# Editing a nanobody against a bacterial radical SAM protein

Target, a bacterial radical SAM protein (possibly one domain of it): MAMIVDEQKLHTIIARPEPLPEPGTLSRAGKVFFVGGNLPVHETLETMFESFSMESTDLFHLSFGTHDDFFRGEEMARQIKKNFNVRLMGKIPYPAPAHTIERAYAAGVDMLDISAADMDSASPDERRSVRQDFRDSLAAAVRLLPRWSTASTLVLGAEPPATVMNDIDILLNAGVVPLVTLTTSASPYRSGDVAAVFAHLGSGWERHHATMKPFLPLISLTTPLVLAEKAGRLQSVINRIHDRHLLATSDLRRHLRVVPAKDSLDSAGL

Starting nanobody (VHH): DVQLVESGGGLVQPGGSLRLSCAASESISNVKILAWYRQGPGEQRELVAVISRAGFTAYADSVKGRFTISRDNAKNMVYLLMSNLRPEDTAVYYCNRKDGTPWGQGTQVTVSS

Predicted complex (target, then binder):
């Protein structure tokens, strides 16, 4: 799946870098429903269900929040999976141990982003230490989750472009899907630098044959990358057919995994 | 695919009430979203009400406060209680999984004085 930098989206994103919604909120942008895992489960699902019935949603994005919030996030994930037929991406903002990763997957998370919260105020040494701690967690996730279901978000602006591009390569070689967002605190951005980072990102996904379809709703919101148009309308029709096939295949894999996922509750010893 | 058969339609005066039923051929316990739709003469089918597996509900603005969807998983039934009916509620009503196919024959509701 080839993606290229769209110049109009590039200028829009650089002019107003918009952070993803805060983890304690409920919001919707494009085809993504952002859910904070520490929200009241019943009231949140009621609101989500009303909004979901009126507009299409391609992805739920659940922030698990801090370690103390994790148990409520698990329940939110289970209820989302029970009541909605949509992919669920989870975000854990700390280096998670293998058991936590297993529980997130058992709760119904289809893709898991393990990456630090905002580190803008951190020193370079602190940032490096956090990155190393996360590499161990990501390696555990890659072993436990299906191929290309583990992601990690890199923040351009918090790190220089060359560092971000090097980290993209490291993540891809480890079997982790790199994602890139811009921090608001590093404006203004040079468009050439940002374009180079996202071109490297899209090229890297293609070189490694990463399974990007599940992430496209989020990529469309947060990046200037768009699907390369190869044959106009004919290619667009072919892509819609492939998209339906990919969704059906993903749903089958989730079904097979859900049955074994109850083992995580048993292994928790409760 | 689960087959769904609608019943309970009829002729009713404005302000009246009616309860529609939907019988499923297989268990609906694992069906995540069940819905009622309606189609007026010459119109496209529109979503009226939805109910989740856990019982969360949502309604089209035109029917909020007047219609109530429910499901009984033990009986494999979905219901639509319609109150304070108006002439514009006249339509064929269909029960289905949200975005599901195929469609049943539906049940006609006619609101006329």
């Amino acid at each position: 799946m080839a993606m290229i930098v769209d110049e109009q989206k590039l200028h829009t994103i650089i002019a107003r870098p918009e952070p993803l919604p805060e983890p304690g909120t409920l919001s919707r942008a494009g085809k993504v429903f952002f859910v904070g895992g520490n929200l009241p489960v019943h009231e949140t699902l009621e609101t989500m269900f009303e909004s979901f019935s009126m507009e299409s949603t391609d992805l739920f994005h659940l922030s698990f929040g801090t370690h103390d919030d994790f148990f409520r996030g698990e329940e939110m994930a289970r209820q989302i999976k029970k009541n909605f037929n949509v992919r669920l991406m989870g975000k854990i903002p700390y280096p998670a141990p293998a058991h936590t990763i297993e529980r997130a997957y058992a709760a119904g998370v289809d893709m898991l982003d393990i990456s630090a919260a905002d580190m803008d105020s951190a020193s370079p040494d602190e940032r490096r230490s956090v990155r190393q701690d996360f590499r161990d967690s990501l390696a555990a996730a890659v072993r436990l989750l299906p191929r290309w279901s583990t992601a990690s978000t890199l923040v351009l602006g918090a790190e220089p472009p060359a560092t971000v591009m090097n980290d993209i390569d490291i993540l891809l070689n480890a079997g982790v899907v790199p994602l890139v967002t811009l921090t608001t605190s590093a404006s203004p951005y040079r468009s050439g630098d940002v374009a180079a980072v996202f071109a490297h990102l899209g090229s890297g996904w293609e070189r490694h044959h990463a399974t990007m379809k599940p992430f496209l709703p989020l990529i469309s919101l947060t990046t200037p990358l768009v699907l390369a148009e190869k044959a106009g309308r004919l290619q667009s029709v072919i892509n819609r057919i492939h998209d339906r096939h990919l969704l059906a295949t993903s749903d089958l894999r989730r079904h097979l995994r859900v049955v074994p996922a109850k083992d995580s509750l048993d292994s928790a010893g409760l | 695919d689960v087959q769904l058969v609608e019943s309970g339609g009829g002729l009713v005066q404005p302000g009246g009430s009616l309860r529609l039923s939907c019988a499923a051929s297989e268990s609906i316990s694992n069906v995540k979203i069940l819905a009622w739709y309606r189609q007026g003469p010459g119109e496209q089918r529109e979503l009226v009400a939805v109910i989740s597996r856990a019982g969360f509900t949502a309604y089209a603005d035109s029917v909020k406060g007047r219609f109530t969807i429910s499901r009984d998983n033990a009986k494999n039934m979905v219901y639509l209680l319609m109150s304070n009916l108006r002439p514009e509620d006249t339509a064929v009503y269909y029960c289905n999984r949200k975005d599901g196919t195929p469609w049943g024959q539906g049940t006609q509701v006619t609101v006329s004085s």

The target site combines a helical stretch from H42 to M54 with the helical residues Q79 and K81 to N83 and the loop residues F84 and N85. In the starting design, the nanobody's I33, V50, S52, F56 and A58 gather around target F49, while its residues 52 to 54 hydrogen-bond to target N83. Nanobody K32 reaches the target backbone, and framework K64 forms a salt bridge with target E50.

All structures and binding changes here are computed, not measured. Numbering is sequential along each chain and follows no antibody scheme. Edits are always in the nanobody, and each design is compared with its parent, the best design so far.

## 1. S52->G

With S52->G in CDR2, predicted binding is weaker. The parent's serine rests against target F49 and N83 and hydrogen-bonds to N83. Glycine has no side chain to do either and makes the loop more flexible, which may explain why no reliable pose emerges.

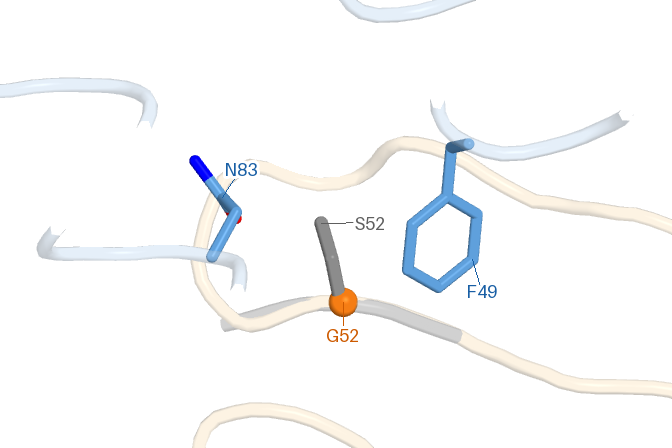
S52->G on the parent's pose near target F49 and N83, with the old side chain gray, the new one orange and target residues blue. Dashes in these pictures mark polar contacts in a single prediction; a bond that most other predictions lack is treated as absent in the text.

## 2. S52->A and R53->Q

Combining S52->A and R53->Q in CDR2 ranks far lower. Alanine lacks the hydroxyl that bonds to target N83, and glutamine shortens the side chain lying against target K82. Residue 53 bonds to N83 through its backbone, which glutamine could in principle still do. The pose is uncertain, and the two effects cannot be separated.

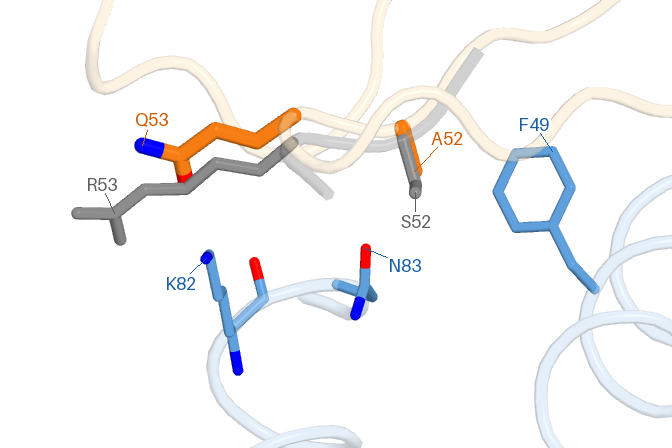
S52->A and R53->Q with target F49, K82 and N83.

## 3. K98->T

The CDR3 edit K98->T is predicted to bind more weakly. The lysine only grazes target F52 and S53, yet the threonine variant has no dependable placement. Such marginal contacts do not explain the loss.

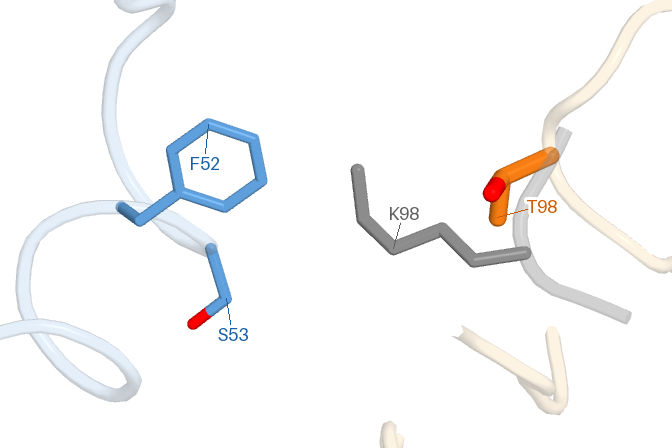
K98->T beside target F52 and S53.

## 4. S52->N

S52->N makes predicted binding much weaker and leaves the pose unresolved. Asparagine can hydrogen-bond, but its amide is bulkier than serine's hydroxyl and reaches farther. Polarity alone therefore seems insufficient next to target F49 and N83, where size and geometry probably matter too.

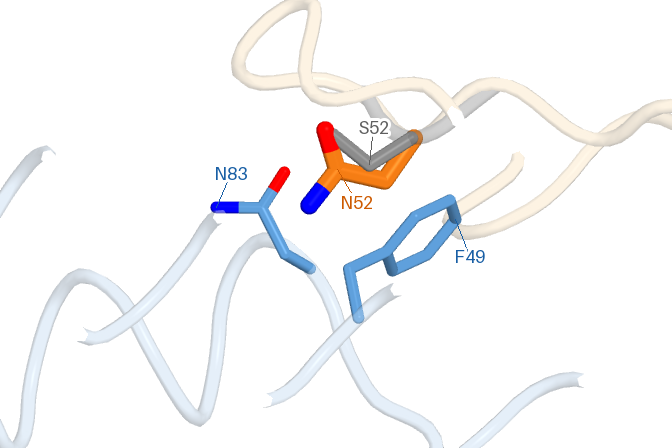
S52->N laid onto the parent's pose, with target F49 and N83.

## 5. V50->D and T57->E

The CDR2 pair V50->D and T57->E ranks far below the parent. The valine sits against target F49, which the threonine just brushes. Both replacements are acidic, and could be unwelcome against an aromatic ring with target E46 and E50 nearby. With no trustworthy pose, neither edit can be singled out.

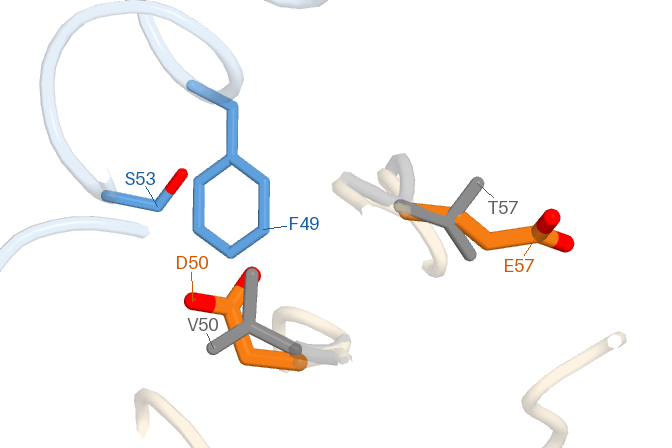
V50->D and T57->E on the parent's pose, near target F49 and S53.

## 6. K32->H and F56->I

With K32->H in CDR1 and F56->I in CDR2, the design is predicted to bind much more weakly. The lysine hydrogen-bonds to the backbone of target K81 and F84, a reach that histidine may lack. The phenylalanine covers target H42, L45, E46, F49 and N83, and isoleucine offers a smaller, branched surface. Either change could account for the uncertain pose.

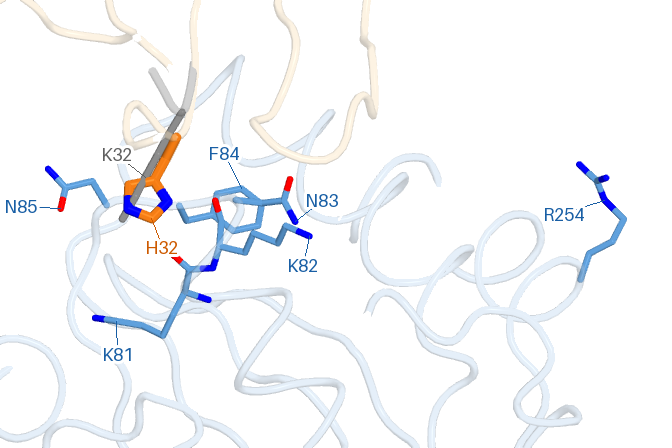
K32->H with target K81 to N85 and R254.

## 7. S52->Q and F56->G

S52->Q together with F56->G ranks lower, with no reliable pose. Glutamine lengthens the short side chain that bonds to target N83, and glycine removes the ring lying along the target helix. The contacts do not explain why this drastic pair costs less than S52->N alone.

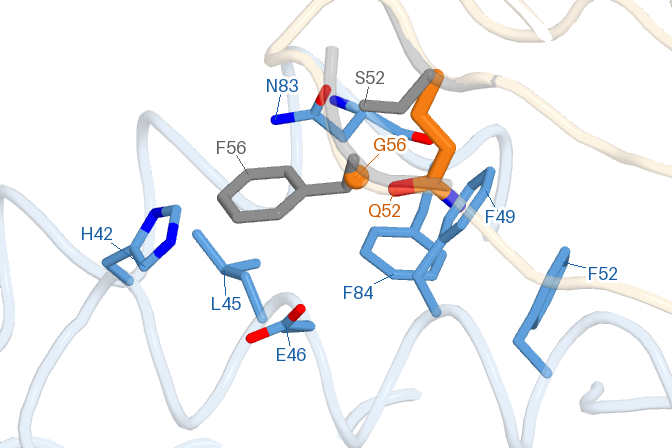
F56->G and S52->Q on the parent's pose, with target H42, L45, E46, F49, F52, N83 and F84.

## 8. K32->Y and S52->T

Predicted binding is far weaker with K32->Y and S52->T. Tyrosine puts a rigid, uncharged ring where a flexible amine meets the backbone of target K81 and F84. Threonine keeps a hydroxyl but adds a methyl group that may crowd target F49 or N83. The complex is too uncertain to show which matters more.

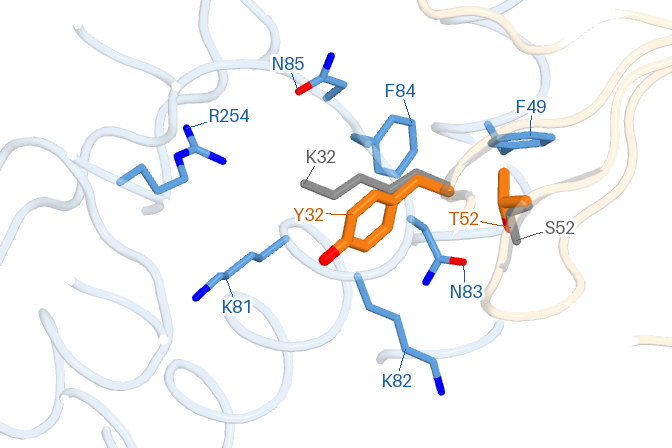
K32->Y and S52->T on the parent's pose, with target F49, K81 to N85 and R254.

## 9. V50->A and F56->P

A design carrying V50->A and F56->P ranks much lower and has no dependable pose. Alanine trims the side chain facing target F49. Proline removes the broad aromatic contact with the target helix and constrains the CDR2 backbone. This pair alone cannot apportion the loss.

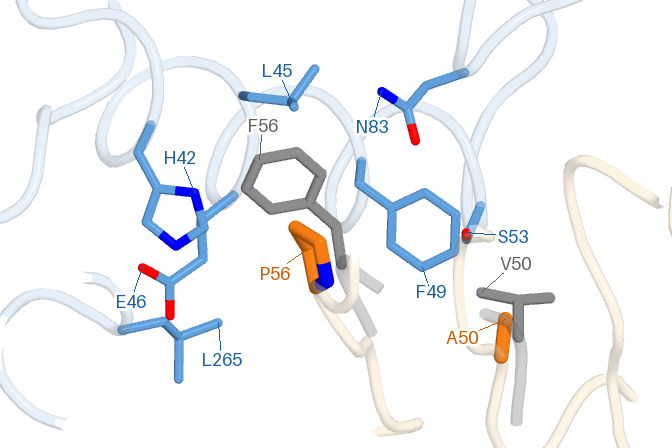
F56->P and V50->A with target H42, L45, E46, F49, S53, N83 and L265.

## 10. V50->S and S52->M

Pairing V50->S with S52->M gives much weaker predicted binding. Both parent residues touch target F49. Position 50 becomes smaller and polar, while position 52 becomes long and nonpolar, losing the hydroxyl that bonds to target N83. The resulting pose is unreliable.

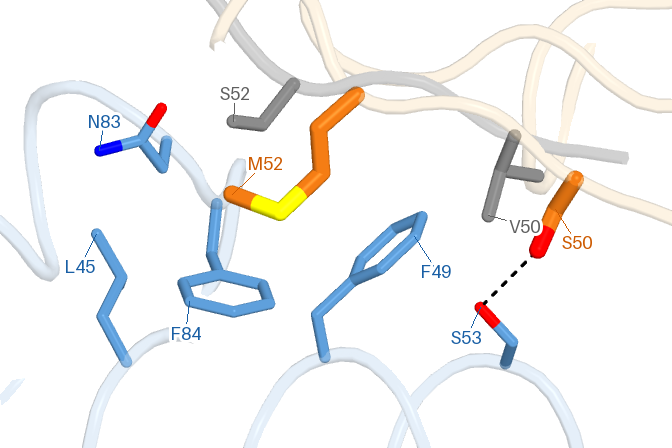
S52->M and V50->S with target L45, F49, S53, N83 and F84.

## 11. V50->S

V50->S on its own is predicted to bind much more tightly. Serine keeps valine's contact with target F49 and adds a hydrogen bond to target S53. The gain could come from that bond or from a smaller side chain letting the surfaces settle together. It also implicates S52->M in the loss in design 10. This design becomes the parent.

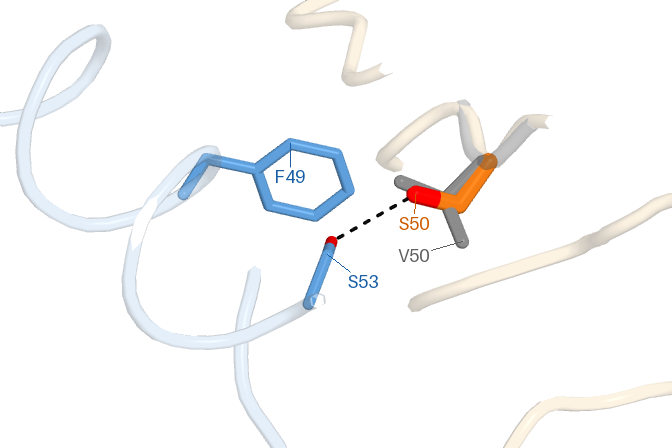
V50->S near target F49 and S53, with the old nanobody laid onto the new pose.

## 12. I33->Q and A54->S

With I33->Q in CDR1 and A54->S in CDR2, predicted binding is stronger. Glutamine retains isoleucine's contacts with target F49 and F52 and adds a hydrogen bond to the backbone of target N83. Serine keeps alanine's backbone bond to N83, while its hydroxyl bonds to target Q79 and N83.

Both edits appear to supply polar partners without sacrificing existing contacts, though their shares are unknown. Both carry forward into the new parent.

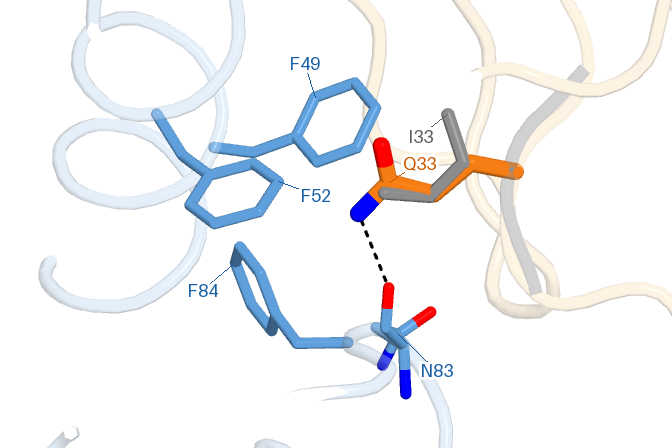
I33->Q with target F49, F52, N83 and F84.

## 13. F56->P

The single edit F56->P ranks far lower, and the pose is no longer reliable. Proline cannot span target H42, L45, E46, F49 and N83 as phenylalanine does, and it may also distort CDR2. This edit could be enough to explain the loss in design 9.

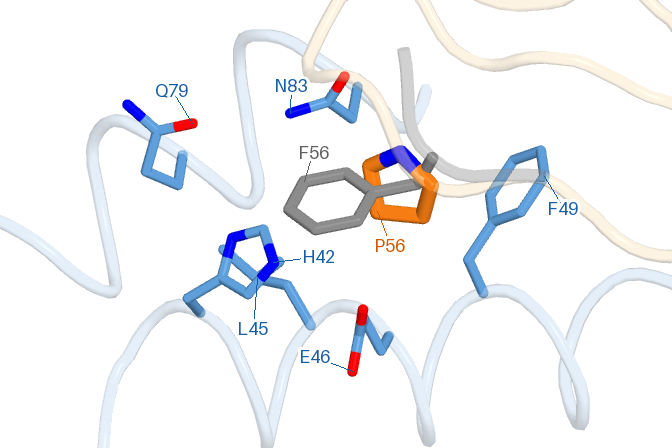
F56->P on the parent's pose, with target H42, L45, E46, F49, Q79 and N83.

## 14. S52->H and A58->S

S52->H with A58->S is predicted to bind far more weakly. Histidine puts a ring where a small hydroxyl bonds to target N83, and serine adds polarity to alanine's contact with target F49. Crowding at position 52 would fit earlier designs, but the pose is unresolved and A58->S may contribute.

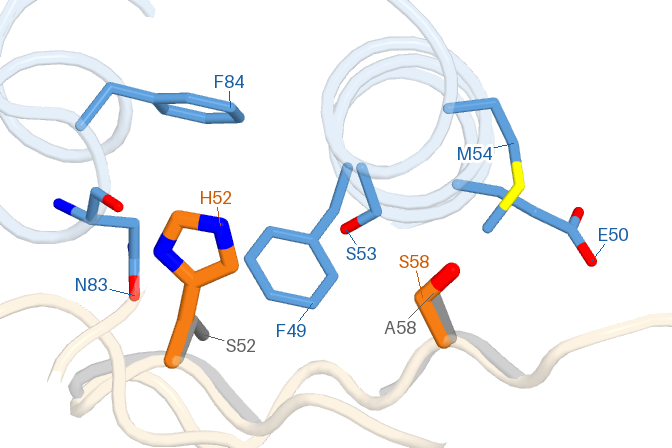
S52->H and A58->S on the parent's pose, with target F49, E50, S53, M54, N83 and F84.

## 15. K32->Q and S54->H

Predicted binding is much weaker for K32->Q combined with S54->H. The parent's lysine lies along target K82 to N85 and bonds to the backbone of K81 and F84; glutamine is shorter and uncharged. Histidine may be too large to reproduce serine's bonds to target Q79 and N83. No convincing pose is available to distinguish these explanations.

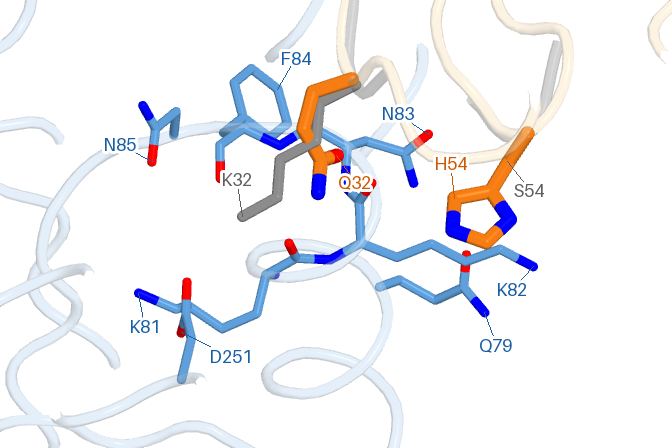
K32->Q and S54->H on the parent's pose, with target Q79, K81 to N85 and D251.

## 16. S50->A and I51->L

The CDR2 edits S50->A and I51->L together rank higher. Alanine stays against target F49 but gives up the hydrogen bond to target S53. Leucine, like isoleucine before it, makes only glancing contact with F49, so the contacts do not explain the gain.

The bond to S53 is evidently dispensable here, suggesting that small size is what suits position 50. Neither edit can take sole credit, and both pass into the new parent.

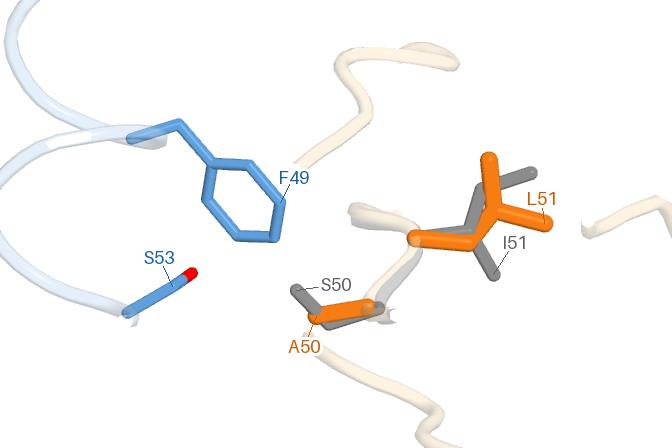
S50->A and I51->L beside target F49 and S53.

## 17. S54->R and F56->P

With S54->R and F56->P, the design ranks far lower and lacks a reliable pose. A long, charged arginine replaces the hydroxyl that bonds to target Q79 and N83, and proline again removes the ring on the target helix. Since F56->P alone causes a large predicted loss, little can be concluded about arginine.

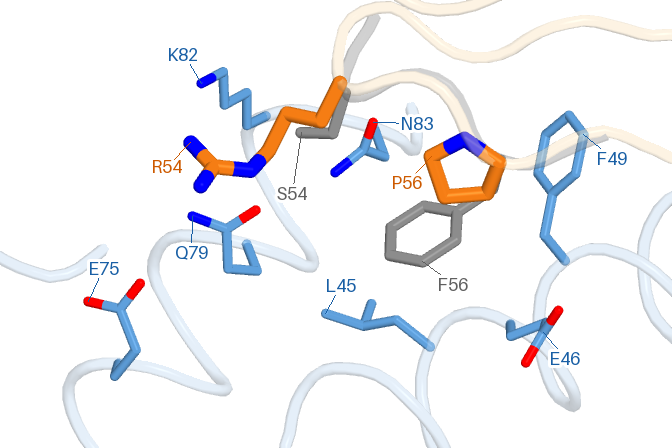
F56->P and S54->R on the parent's pose, with target L45, E46, F49, E75, Q79, K82 and N83.

## The final design and the target's preferences

Design 16 is the best overall. It differs from the start by I33->Q, V50->A, I51->L and A54->S, and is predicted to bind much more tightly, with a confidently modelled interface.

Final nanobody: DVQLVESGGGLVQPGGSLRLSCAASESISNVKQLAWYRQGPGEQRELVAALSRSGFTAYADSVKGRFTISRDNAKNMVYLLMSNLRPEDTAVYYCNRKDGTPWGQGTQVTVSS

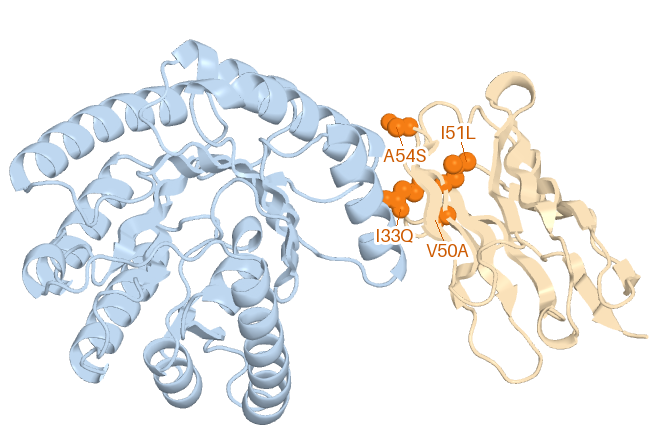
The final complex, with the target pale blue, the nanobody pale orange and side chains that differ from the start as orange spheres.

The predictions favor a binder that surrounds target F49 and supplies hydrogen bonds around target N83. On the nanobody, that means a small, uncharged residue at 50, aromatic F56 along the target helix, and A58 beside F49. S52, S54 and the backbone of R53 bond to target N83, with S54 also reaching Q79. In CDR1, Q33 and the long, charged K32 meet the target backbone, although edits at 32 and 33 are never tested alone.

The predictions disfavor replacing nanobody S52 or F56: every design that does so ranks lower, with single edits confirming this for glycine or asparagine at 52 and proline at 56. Threonine at 98 also ranks lower. Acidic residues at 50 and 57, bulky residues at 54 and replacements of K32 are doubtful choices, on the evidence of paired edits only. The best-ranked pattern keeps K32, S52 and F56, stays small at 50, and places uncharged polar side chains at 33 and 54.